Engineer: The site on this target, a group-specific protein from the Bacillus cereus group, has one feature that stands out: an arginine beside a glutamate, where a strand gives way to a loop. These are the sequences.

Target: MAVYKVEFSYDSGNSAYVLVETDMTHVQITNHFGNKLTDCAAIGYVREGQSRILALNNVTSITIALLTTAPNAVNIKDFIYYGK

Starting antibody, VH then VL: VH: QVQLPESGPRLVKPSETLSLTCSVSGESISNDFYLWTWIRQHPGKGLEWIGNILSSGNANYSPSLKTRLTISIDTSKNQFYLRLNSATAADTAVYYCAREQDIYFVVKGSDGGFAVWGQGTTVTVSS VL: DIVMTQSPLSLPVTPGEPASISCRSSQSLLLGEGEAVLDWYLQKPGQSPQLLIYLNSNRASGVPDRFSGSGSGTYFTLKISRVEAEDVGVYYCMQDLQSPRTFGQGTKVEIK

Predicted structure:
């Protein structure tokens, strides 16, 4: 299992990220979220007992980095994807 | 300019419910970047985080209080609320609302952390 | 819960001289390869707390550059390069890494 920082940059200049635990390679997780950016309006997940929704509208780029430490990582299988 | 005045009864009898309102002005409470937070300070003591809420209505509570605690939000009134059931003298404190920056968001032109606080309201729990 | 321990609890200062406050966490506050999730707040007499430093080393808007934060994953320092009379009050560190968010006990800074 590896942990990635998946950061979404918005056209507003804001950004948001999720910490993702997965057995995917760097290439595989990049393709995974690249496809979700195309196909989905939002990502749902739970962090610290709070349900969160991260909008994918107006995302201009995705940056993905492998991490060495990652409290509060979400397993990639636990994401919910909402359609456009 | 963003302001977060707290309001509610200043005297609460033991076993009754402590209820406070935070009215947010200068900014919409409905956003994905901030959590709306309650913090208290006991007489002559330090600060204690109580809990927060997302604009969606999802709340997170301090474990020490969660069995008695409800935090709620009304985006149409731009307000969020604190209810603490079964009050005791140990709940006597100054109560602050604050805007909490979600550490997983970077908001352009904004500070992180708890950059905006209300002025505080003193609640006394006494017979 | 992450325990935050400040030292000293009382800090008498002379205007114009440097001052330093330390804060220790019971576990690492690092979030990946980013900054430690550690803030510093000042509560001046009769006022609400105000943010000084967020994410270990970032000065909040309007905070003078005489304030600086630094530290490792469990040990953090707030420095005031030249103390001014307006700097009196109680300083708190806080971890924002995990719930519940927790504060240090406070360091009371006062002019001697």
């Amino acid at each position: 299992m590896a942990v990635y920082k998946v950061e979404f940059s918005y056209d507003s200049g804001n950004s948001a990220y999720v910490l993702v635990e997965t057995d995917m390679t760097h290439v595989q997780i990049t393709n995974h979220f690249g496809n979700k950016l195309t196909d989905c309006a939002a990502i749902g997940y739970v962090r610290e007992g709070q349900s969160r929704i991260l909008a994918l509208n107006n995302v201009t780029s995705i940056t993905i980095a492998l991490l060495t430490t990652a409290p509060n990582a979400v397993n990639i299988k636990d994401f919910i994807y909402y359609g456009k | 300019q963003v302001q977060l005045p707290e309001s509610g009864p200043r005297l609460v009898k033991p076993s009754e419910t402590l209820s406070l309102t935070c009215s947010v002005s200068g900014e919409s409470i409905s956003n994905d970047f901030y959590l709306w937070t309650w913090i208290r300070q006991h007489p002559g003591k330090g600060l204690e985080w109580i809990g927060n809420i997302l604009s969606s209505g999802n709340a997170n509570y301090s474990p020490s209080l969660k069995t008695r605690l409800t935090i709620s939000i009304d985006t149409s009134k731009n307000q969020f609320y604190l209810r603490l059931n079964s009050a005791t003298a140990a709940d006597t404190a100054v109560y602050y609302c604050a805007r909490e920056q979600d550490i997983y968001f970077v908001v352009k032109g904004s500070d992180g952390g708890f950059a905006v606080w209300g002025q505080g309201t003193t609640v006394t729990v006494s017979s | 819960d992450i325990v935050m321990t400040q030292s000293p609890l009382s800090l008498p200062v002379t205007p114009g001289e440097p001052a330093s406050i330390s804060c220790r966490s019971s576990q690492s506050l690092l979030l990946g390869e980013g900054e430690a999730v550690l803030d510093w707040y000042l509560q001046k007499p009769g006022q609400s707390p105000q943010l000084l430093i967020y994410l270990n080393s970032n000065r909040a808007s309007g905070v003078p550059d005489r304030f600086s934060g630094s530290g490792s994953g469990t040990y953090f320092t707030l420095k005031i390069s030249r103390v001014e009379a307006e700097d009196v009050g109680v300083y708190y560190c806080m971890q924002d890494l995990q719930s519940p968010r927790t504060f240090g006990q406070g360091t009371k800074v006062e002019i001697k």

Engineer: What does the starting design do there?

Analyst: That arginine is target R47, and its neighbor is target E48. H:D102 forms a salt bridge with target R47 and R52, while L:R101 does so with target E48. Between them, H:Y104 packs on target Y17, L19 and R47. Residues are numbered straight along each chain, not by an antibody scheme. The structures and the outcomes are all computed, and none has been measured. The starting design is the first template, and an edited design replaces it only if it is predicted to bind better.

Engineer: Take H:L35Y in CDR-H1, H:K108S in CDR-H3 and L:Q98K in CDR-L3. Do they weaken or strengthen binding?

Analyst: They weaken it, by a large predicted margin, so the template stays. H:K108 packs on target G13, and its backbone bonds to N14. H:S108 bonds to target E7 and S15 instead, and the whole pose shifts. H:Y35 packs on target R52, and L:K98 has only slight contact with E48, as L:Q98 does. The shorter, uncharged serine may hold this edge less well, but the three edits share the result.

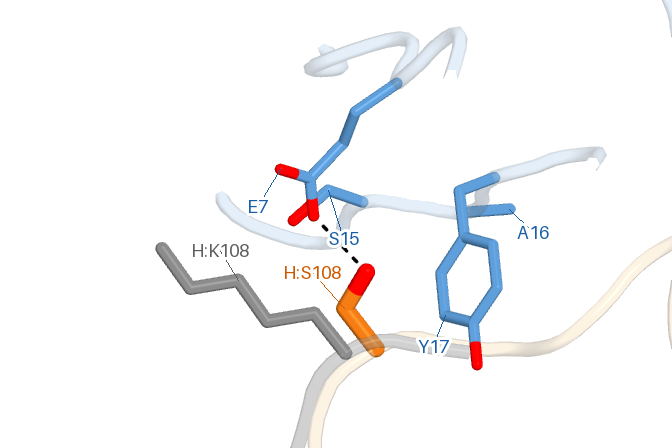
Close-up of H:K108S, with the old side chain gray, the new one orange and target E7, S15, A16 and Y17 blue; the old binder is laid onto the new pose. The close-ups each come from a single predicted structure, whose polar contacts are dashed; the text follows the consensus of the predictions, so the two can differ.

Engineer: L:L31I is in CDR-L1, near target L19 and P71. Is it an improvement over the template?

Analyst: Yes, a predicted improvement, and it becomes the template. Both side chains pack on target L19 and P71. Next door, L:E33 gains packing on target K5, while L:G32 loses a backbone bond to T69. Isoleucine is as greasy as leucine but differently shaped, which may suit the spot; the contacts alone don't settle it.

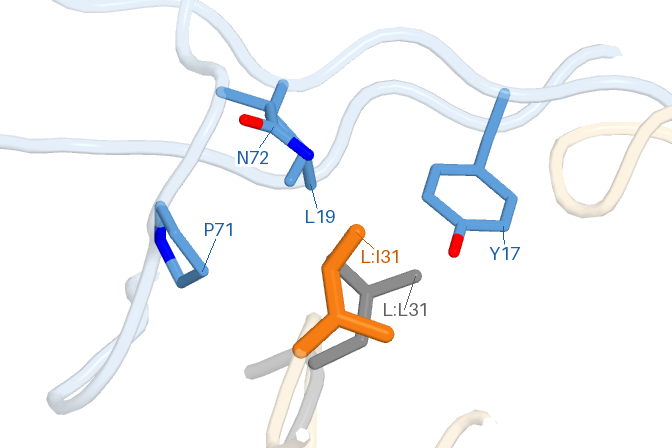
Close-up of L:L31I, with target Y17, L19, P71 and N72.

Engineer: How does H:I103P in CDR-H3, with L:G32H and L:G34D in CDR-L1, look for binding?

Analyst: Promising: binding is predicted to improve, and this becomes the template. L:G32 only grazes the target, whereas L:H32 packs on target Y17 and L67. L:E33 now packs on L67 and bonds to the backbone of T68. H:P103 touches Y17 as lightly as isoleucine did, and L:D34 has no steady contact. An aromatic ring plausibly fills space that glycine leaves empty, though the three edits arrived together.

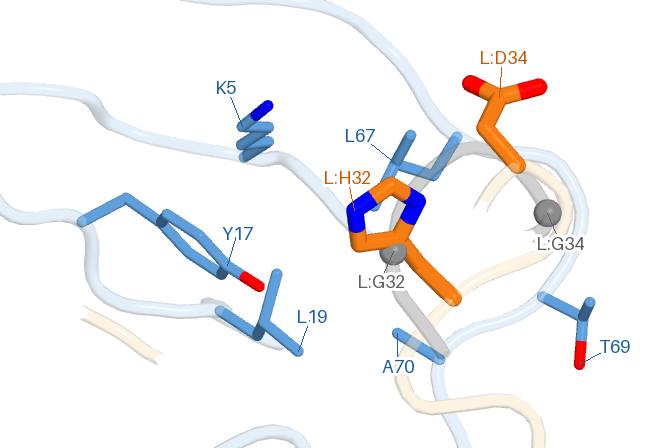
Close-up of L:G32H and L:G34D, with target K5, Y17, L19, L67, T69 and A70.

Engineer: Predict the consequence of H:Y104F in CDR-H3 with L:H32G and L:E33P in CDR-L1.

Analyst: Much weaker engagement is predicted, and the template stays. H:F104 keeps the tyrosine's packing on target Y17, L19 and R47. On the light chain, L:G32 gives up the histidine's packing, and L:P33 loses the glutamate's bonds to target T68 and T69. Proline has no polar side chain to replace them, a likely part of the trouble, but the edits can't be separated.

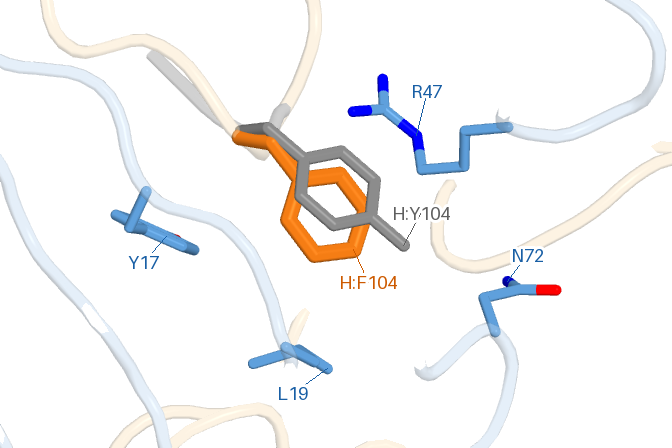
Close-up of H:Y104F, with target Y17, L19, R47 and N72.

Engineer: H:L54K sits in CDR-H2, over target Q50 and R52. Up, down, or flat?

Analyst: Down, by prediction, so the template is unchanged. H:L54 packs on both residues. H:K54 still packs on target R52 but brings a second positive charge close to it, and neighboring H:N58 and H:N60 lose contacts with Q50. Repulsion between like charges is the likely reason.

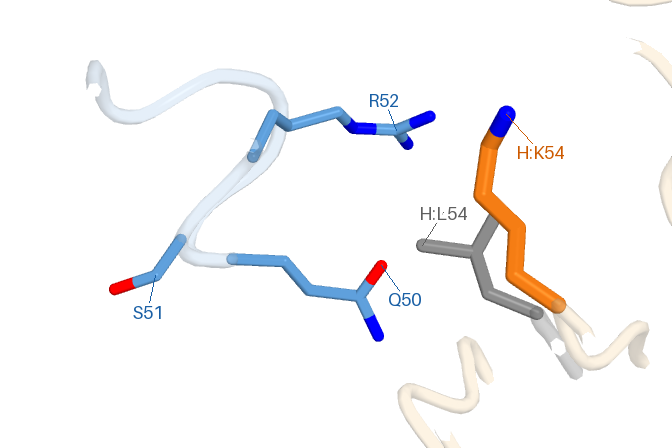
Close-up of H:L54K, with target Q50, S51 and R52.

Engineer: Assuming L:Q98H in CDR-L3 were built, would it beat the template?

Analyst: Probably not; the two are predicted to be about even, and the template is kept. Glutamine and histidine both touch target E48 only lightly, with histidine also grazing N72. Contacts shift elsewhere, some gained and some lost. A position with so little contact may simply have little say.

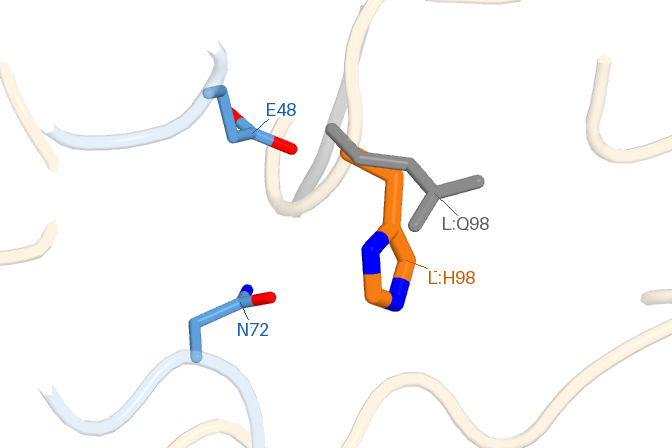
Close-up of L:Q98H, with target E48 and N72.

Engineer: Next come H:F105P and H:V107I in CDR-H3, with L:E33F in CDR-L1. Do they weaken or strengthen binding?

Analyst: They weaken it greatly in the prediction, and the template stays. The model can't place this variant reliably, so its new contacts are unknown. In the template, H:F105 packs on target A16 and L54, and L:E33 bonds to T68 and T69. Proline is smaller than phenylalanine, and phenylalanine lacks glutamate's polar group, so both anchors may suffer.

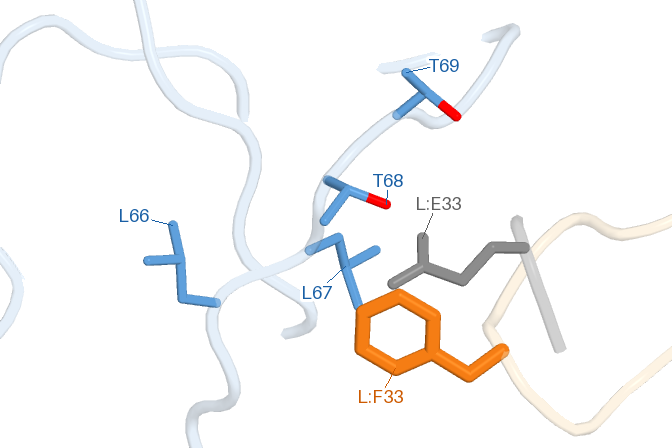
Close-up of L:E33F, with target L66, L67, T68 and T69.

Engineer: L:I31L puts leucine back at that CDR-L1 position. Is it an improvement over the template?

Analyst: No, it's a predicted step backward, so isoleucine stays. L:L31 actually packs on target Y17, where L:I31 makes only light contact. The contacts therefore don't explain the loss, but it agrees with the earlier gain from the reverse edit.

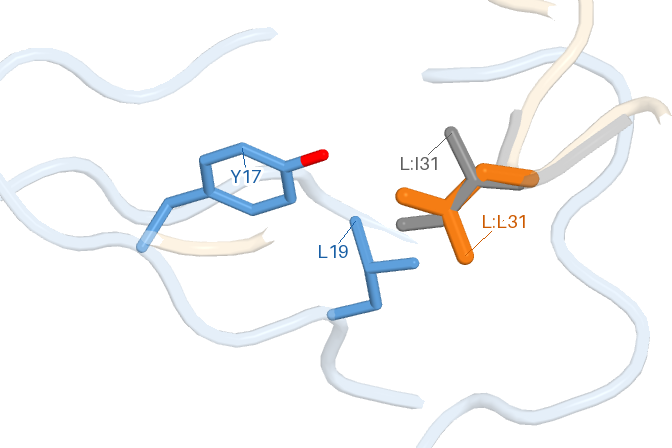
Close-up of L:I31L, with target Y17 and L19.

Engineer: How does H:Y104K, in CDR-H3, look for binding?

Analyst: Poor; binding is predicted to deteriorate badly, and the template holds. H:K104 keeps the backbone bond to target Y17 and still packs on Y17, L19 and R47. However, it sets a positive charge close to target R47, where tyrosine is neutral. That repulsion probably accounts for much of the loss.

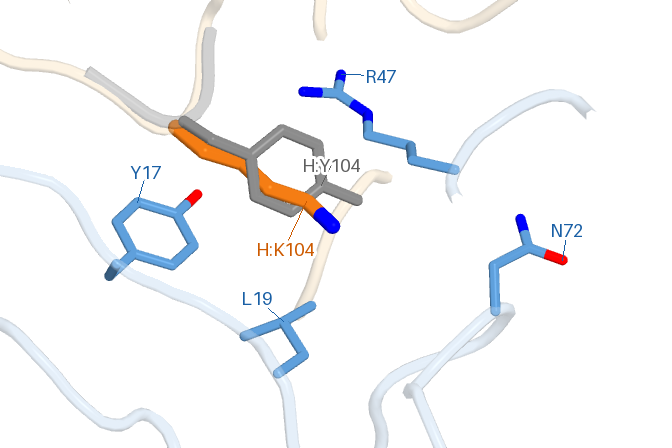
Close-up of H:Y104K, with target Y17, L19, R47 and N72.

Engineer: Predict the consequence of H:N60D in CDR-H2, H:Y104V in CDR-H3 and L:E33N in CDR-L1.

Analyst: Weaker engagement is expected, and the template remains. H:N60 bonds to target Q50 and to the backbone of E48; H:D60 loses those bonds and puts a negative charge near E48. H:V104 no longer packs on L19, while L:N33 keeps most of the glutamate's contacts. Repulsion at E48 is one likely factor, with no way to divide the blame.

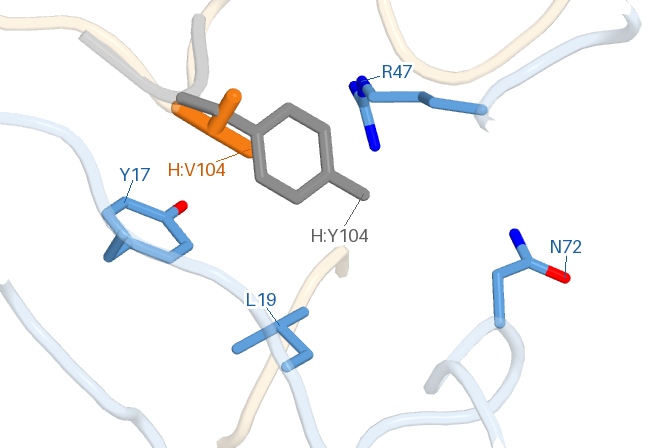
Close-up of H:Y104V, with target Y17, L19, R47 and N72.

Engineer: H:A59T in CDR-H2, H:V106I in CDR-H3 and L:E33N in CDR-L1: up, down, or flat?

Analyst: Down, by prediction, leaving the template in place. H:T59 grazes target Q50 as alanine does, and H:I106 keeps the backbone bond to S15. L:N33 even adds a bond to T68. The visible contacts don't explain this loss, and no single edit can be blamed.

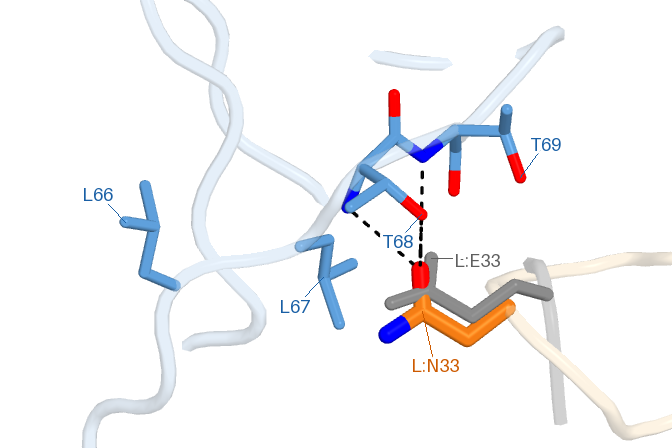
Close-up of L:E33N, with target L66, L67, T68 and T69.

Engineer: L:H32G, alone this time, returns that CDR-L1 position to glycine. If built, would it beat the template?

Analyst: Probably not; it is predicted to fall short, so histidine stays. L:G32 gains a backbone bond to target T69 but loses the packing on Y17 and L67. L:E33 beside it also loses its packing on L67 and its bond to the T68 backbone. Glycine has no side chain to cover this patch, which is the likely reason.

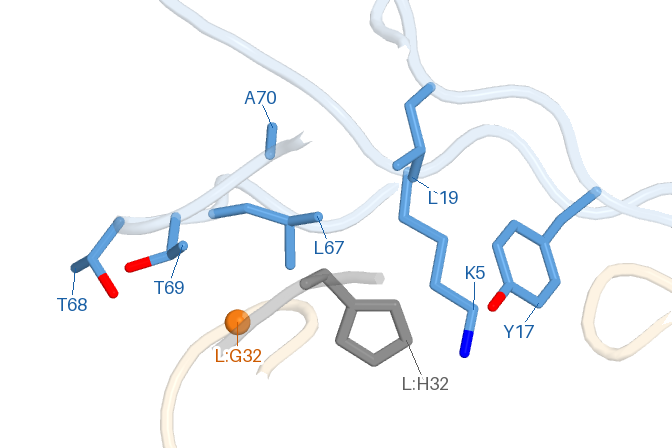
Close-up of L:H32G, with target K5, Y17, L19, L67, T68, T69 and A70.

Engineer: Does H:P103T, in CDR-H3, weaken or strengthen binding?

Analyst: It weakens binding in the prediction, and proline is kept. Both residues touch target Y17 only slightly. Elsewhere, L:H32 loses its packing on Y17, and a bond to target Q50 passes from H:N60 to H:N52. Nothing at position 103 itself accounts for the drop.

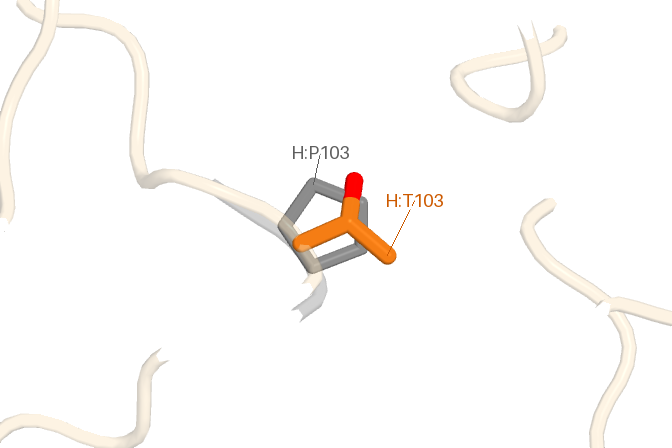
Close-up of H:P103T, with no target residue close enough to be drawn.

Engineer: Is the variant with H:L54D in CDR-H2, H:Y104S in CDR-H3 and L:H32R in CDR-L1 an improvement over the template?

Analyst: No, it's a large step backward by prediction, and the template stands. The modelled pose is too uncertain to read contacts from. In the template, all three residues pack on the target: H:L54 on Q50 and R52, H:Y104 on Y17, L19 and R47, and L:H32 on Y17 and L67. Serine is far smaller than tyrosine, so lost packing is a reasonable suspect.

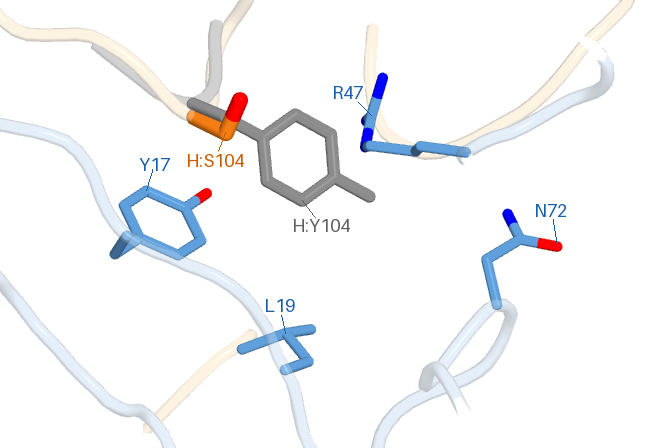
Close-up of H:Y104S, with target Y17, L19, R47 and N72.

Engineer: How does H:L54G, in CDR-H2, look for binding?

Analyst: Poor; binding is predicted to weaken, so leucine stays. H:G54 has no steady contact, whereas H:L54 packs on target Q50 and R52. H:F105 also loses its packing on target L54. Missing side-chain bulk is the probable cause.

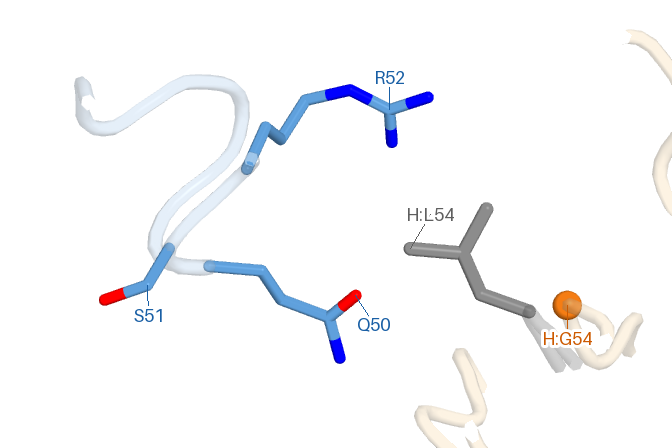
Close-up of H:L54G, with target Q50, S51 and R52.

Engineer: Predict the consequence of H:L35Y in CDR-H1 with L:L30V and L:H32W in CDR-L1.

Analyst: Stronger engagement is predicted, and this becomes the template. L:W32 packs on target K5, Y17, L19 and L67 and bonds to Y17, a wider reach than histidine's. H:Y35 bonds to target R52, which leucine barely met, and L:V30 makes only light contact. Tryptophan's larger aromatic surface probably helps, though the credit is shared.

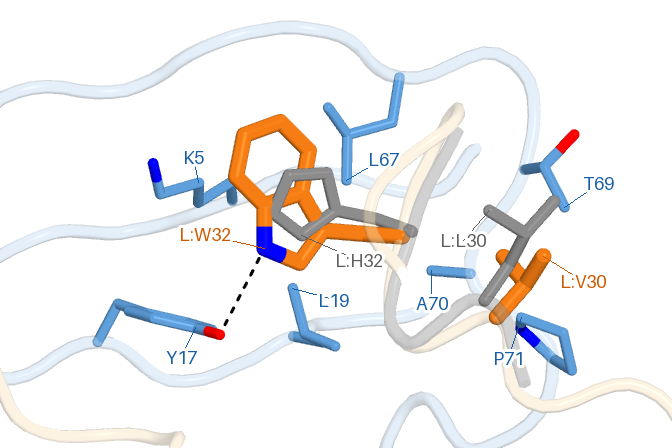
Close-up of L:H32W and L:L30V, with target K5, Y17, L19, L67, T69, A70 and P71.

Engineer: H:N58D in CDR-H2, with H:D102F and H:Y104F in CDR-H3: up, down, or flat?

Analyst: Down, and by a large predicted margin; the template stays. No reliable pose emerges for the variant. The template has H:D102 in a salt bridge with target R47 and R52, and H:N58 bonded to the backbone of S51. Phenylalanine carries no charge to pair with the arginines, a likely contributor among the three edits.

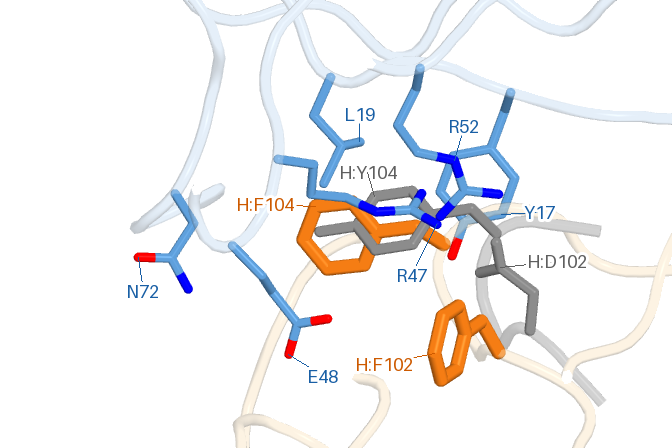
Close-up of H:Y104F and H:D102F, with target Y17, L19, R47, E48, R52 and N72; the variant is laid onto the earlier design's pose.

Engineer: Assuming H:F105V and H:V107N in CDR-H3 and L:L97H in CDR-L3 were built, would they beat the template?

Analyst: Probably not; the variant is predicted to fall short, and the template is unchanged. H:V105 still packs on target A16 but loses L54, which phenylalanine also reaches. H:N107 and L:H97 touch the target as lightly as the residues they replace. Valine's smaller size may matter most, but the edits came together.

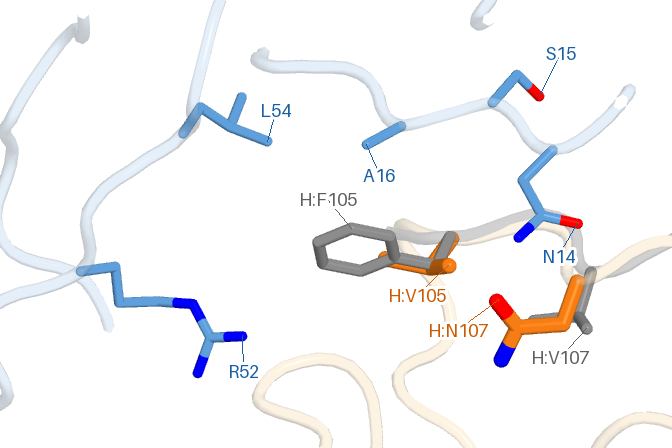
Close-up of H:F105V and H:V107N, with target N14, S15, A16, R52 and L54.

Engineer: Which design is the overall best?

Analyst: The one that brought in L:W32, H:Y35 and L:V30, on top of L:I31, H:P103 and L:D34. It is predicted to bind far better than the starting design.

Final design, VH then VL: VH: QVQLPESGPRLVKPSETLSLTCSVSGESISNDFYYWTWIRQHPGKGLEWIGNILSSGNANYSPSLKTRLTISIDTSKNQFYLRLNSATAADTAVYYCAREQDPYFVVKGSDGGFAVWGQGTTVTVSS VL: DIVMTQSPLSLPVTPGEPASISCRSSQSLVIWEDEAVLDWYLQKPGQSPQLLIYLNSNRASGVPDRFSGSGSGTYFTLKISRVEAEDVGVYYCMQDLQSPRTFGQGTKVEIK

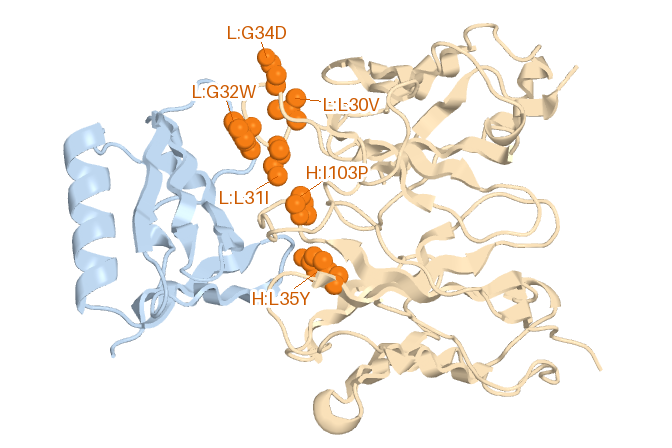
The whole final complex, with the target pale blue, the binder pale orange and the side chains that differ from the start shown as orange spheres.

Engineer: So what does this target want from a binder?

Analyst: The predictions favor matching its charges and covering its greasy patches. An acid at H:102 suits target R47 and R52, and a base at L:101 suits E48, though the first was replaced only alongside other edits and the second never was. Keep lysine away from the arginines: it loses on its own at both H:54 and H:104. An acid near E48, as at H:60, is also suspect.

H:54 wants a greasy side chain with some bulk, since glycine fails there too. H:104 looks best as tyrosine; phenylalanine keeps its contacts but appears only in losing combinations, so the case against it is open. H:105 seems to want a large aromatic.

On the light chain, position 32 favors an aromatic over target Y17 and L67: histidine beats glycine directly, and tryptophan arrives with a further gain. L:31 prefers isoleucine to leucine, for reasons the contacts don't show. L:E33 is worth keeping for its bonds to T68 and T69, although its replacements were never tried alone. H:103 favors proline over threonine, again without a clear contact to explain it.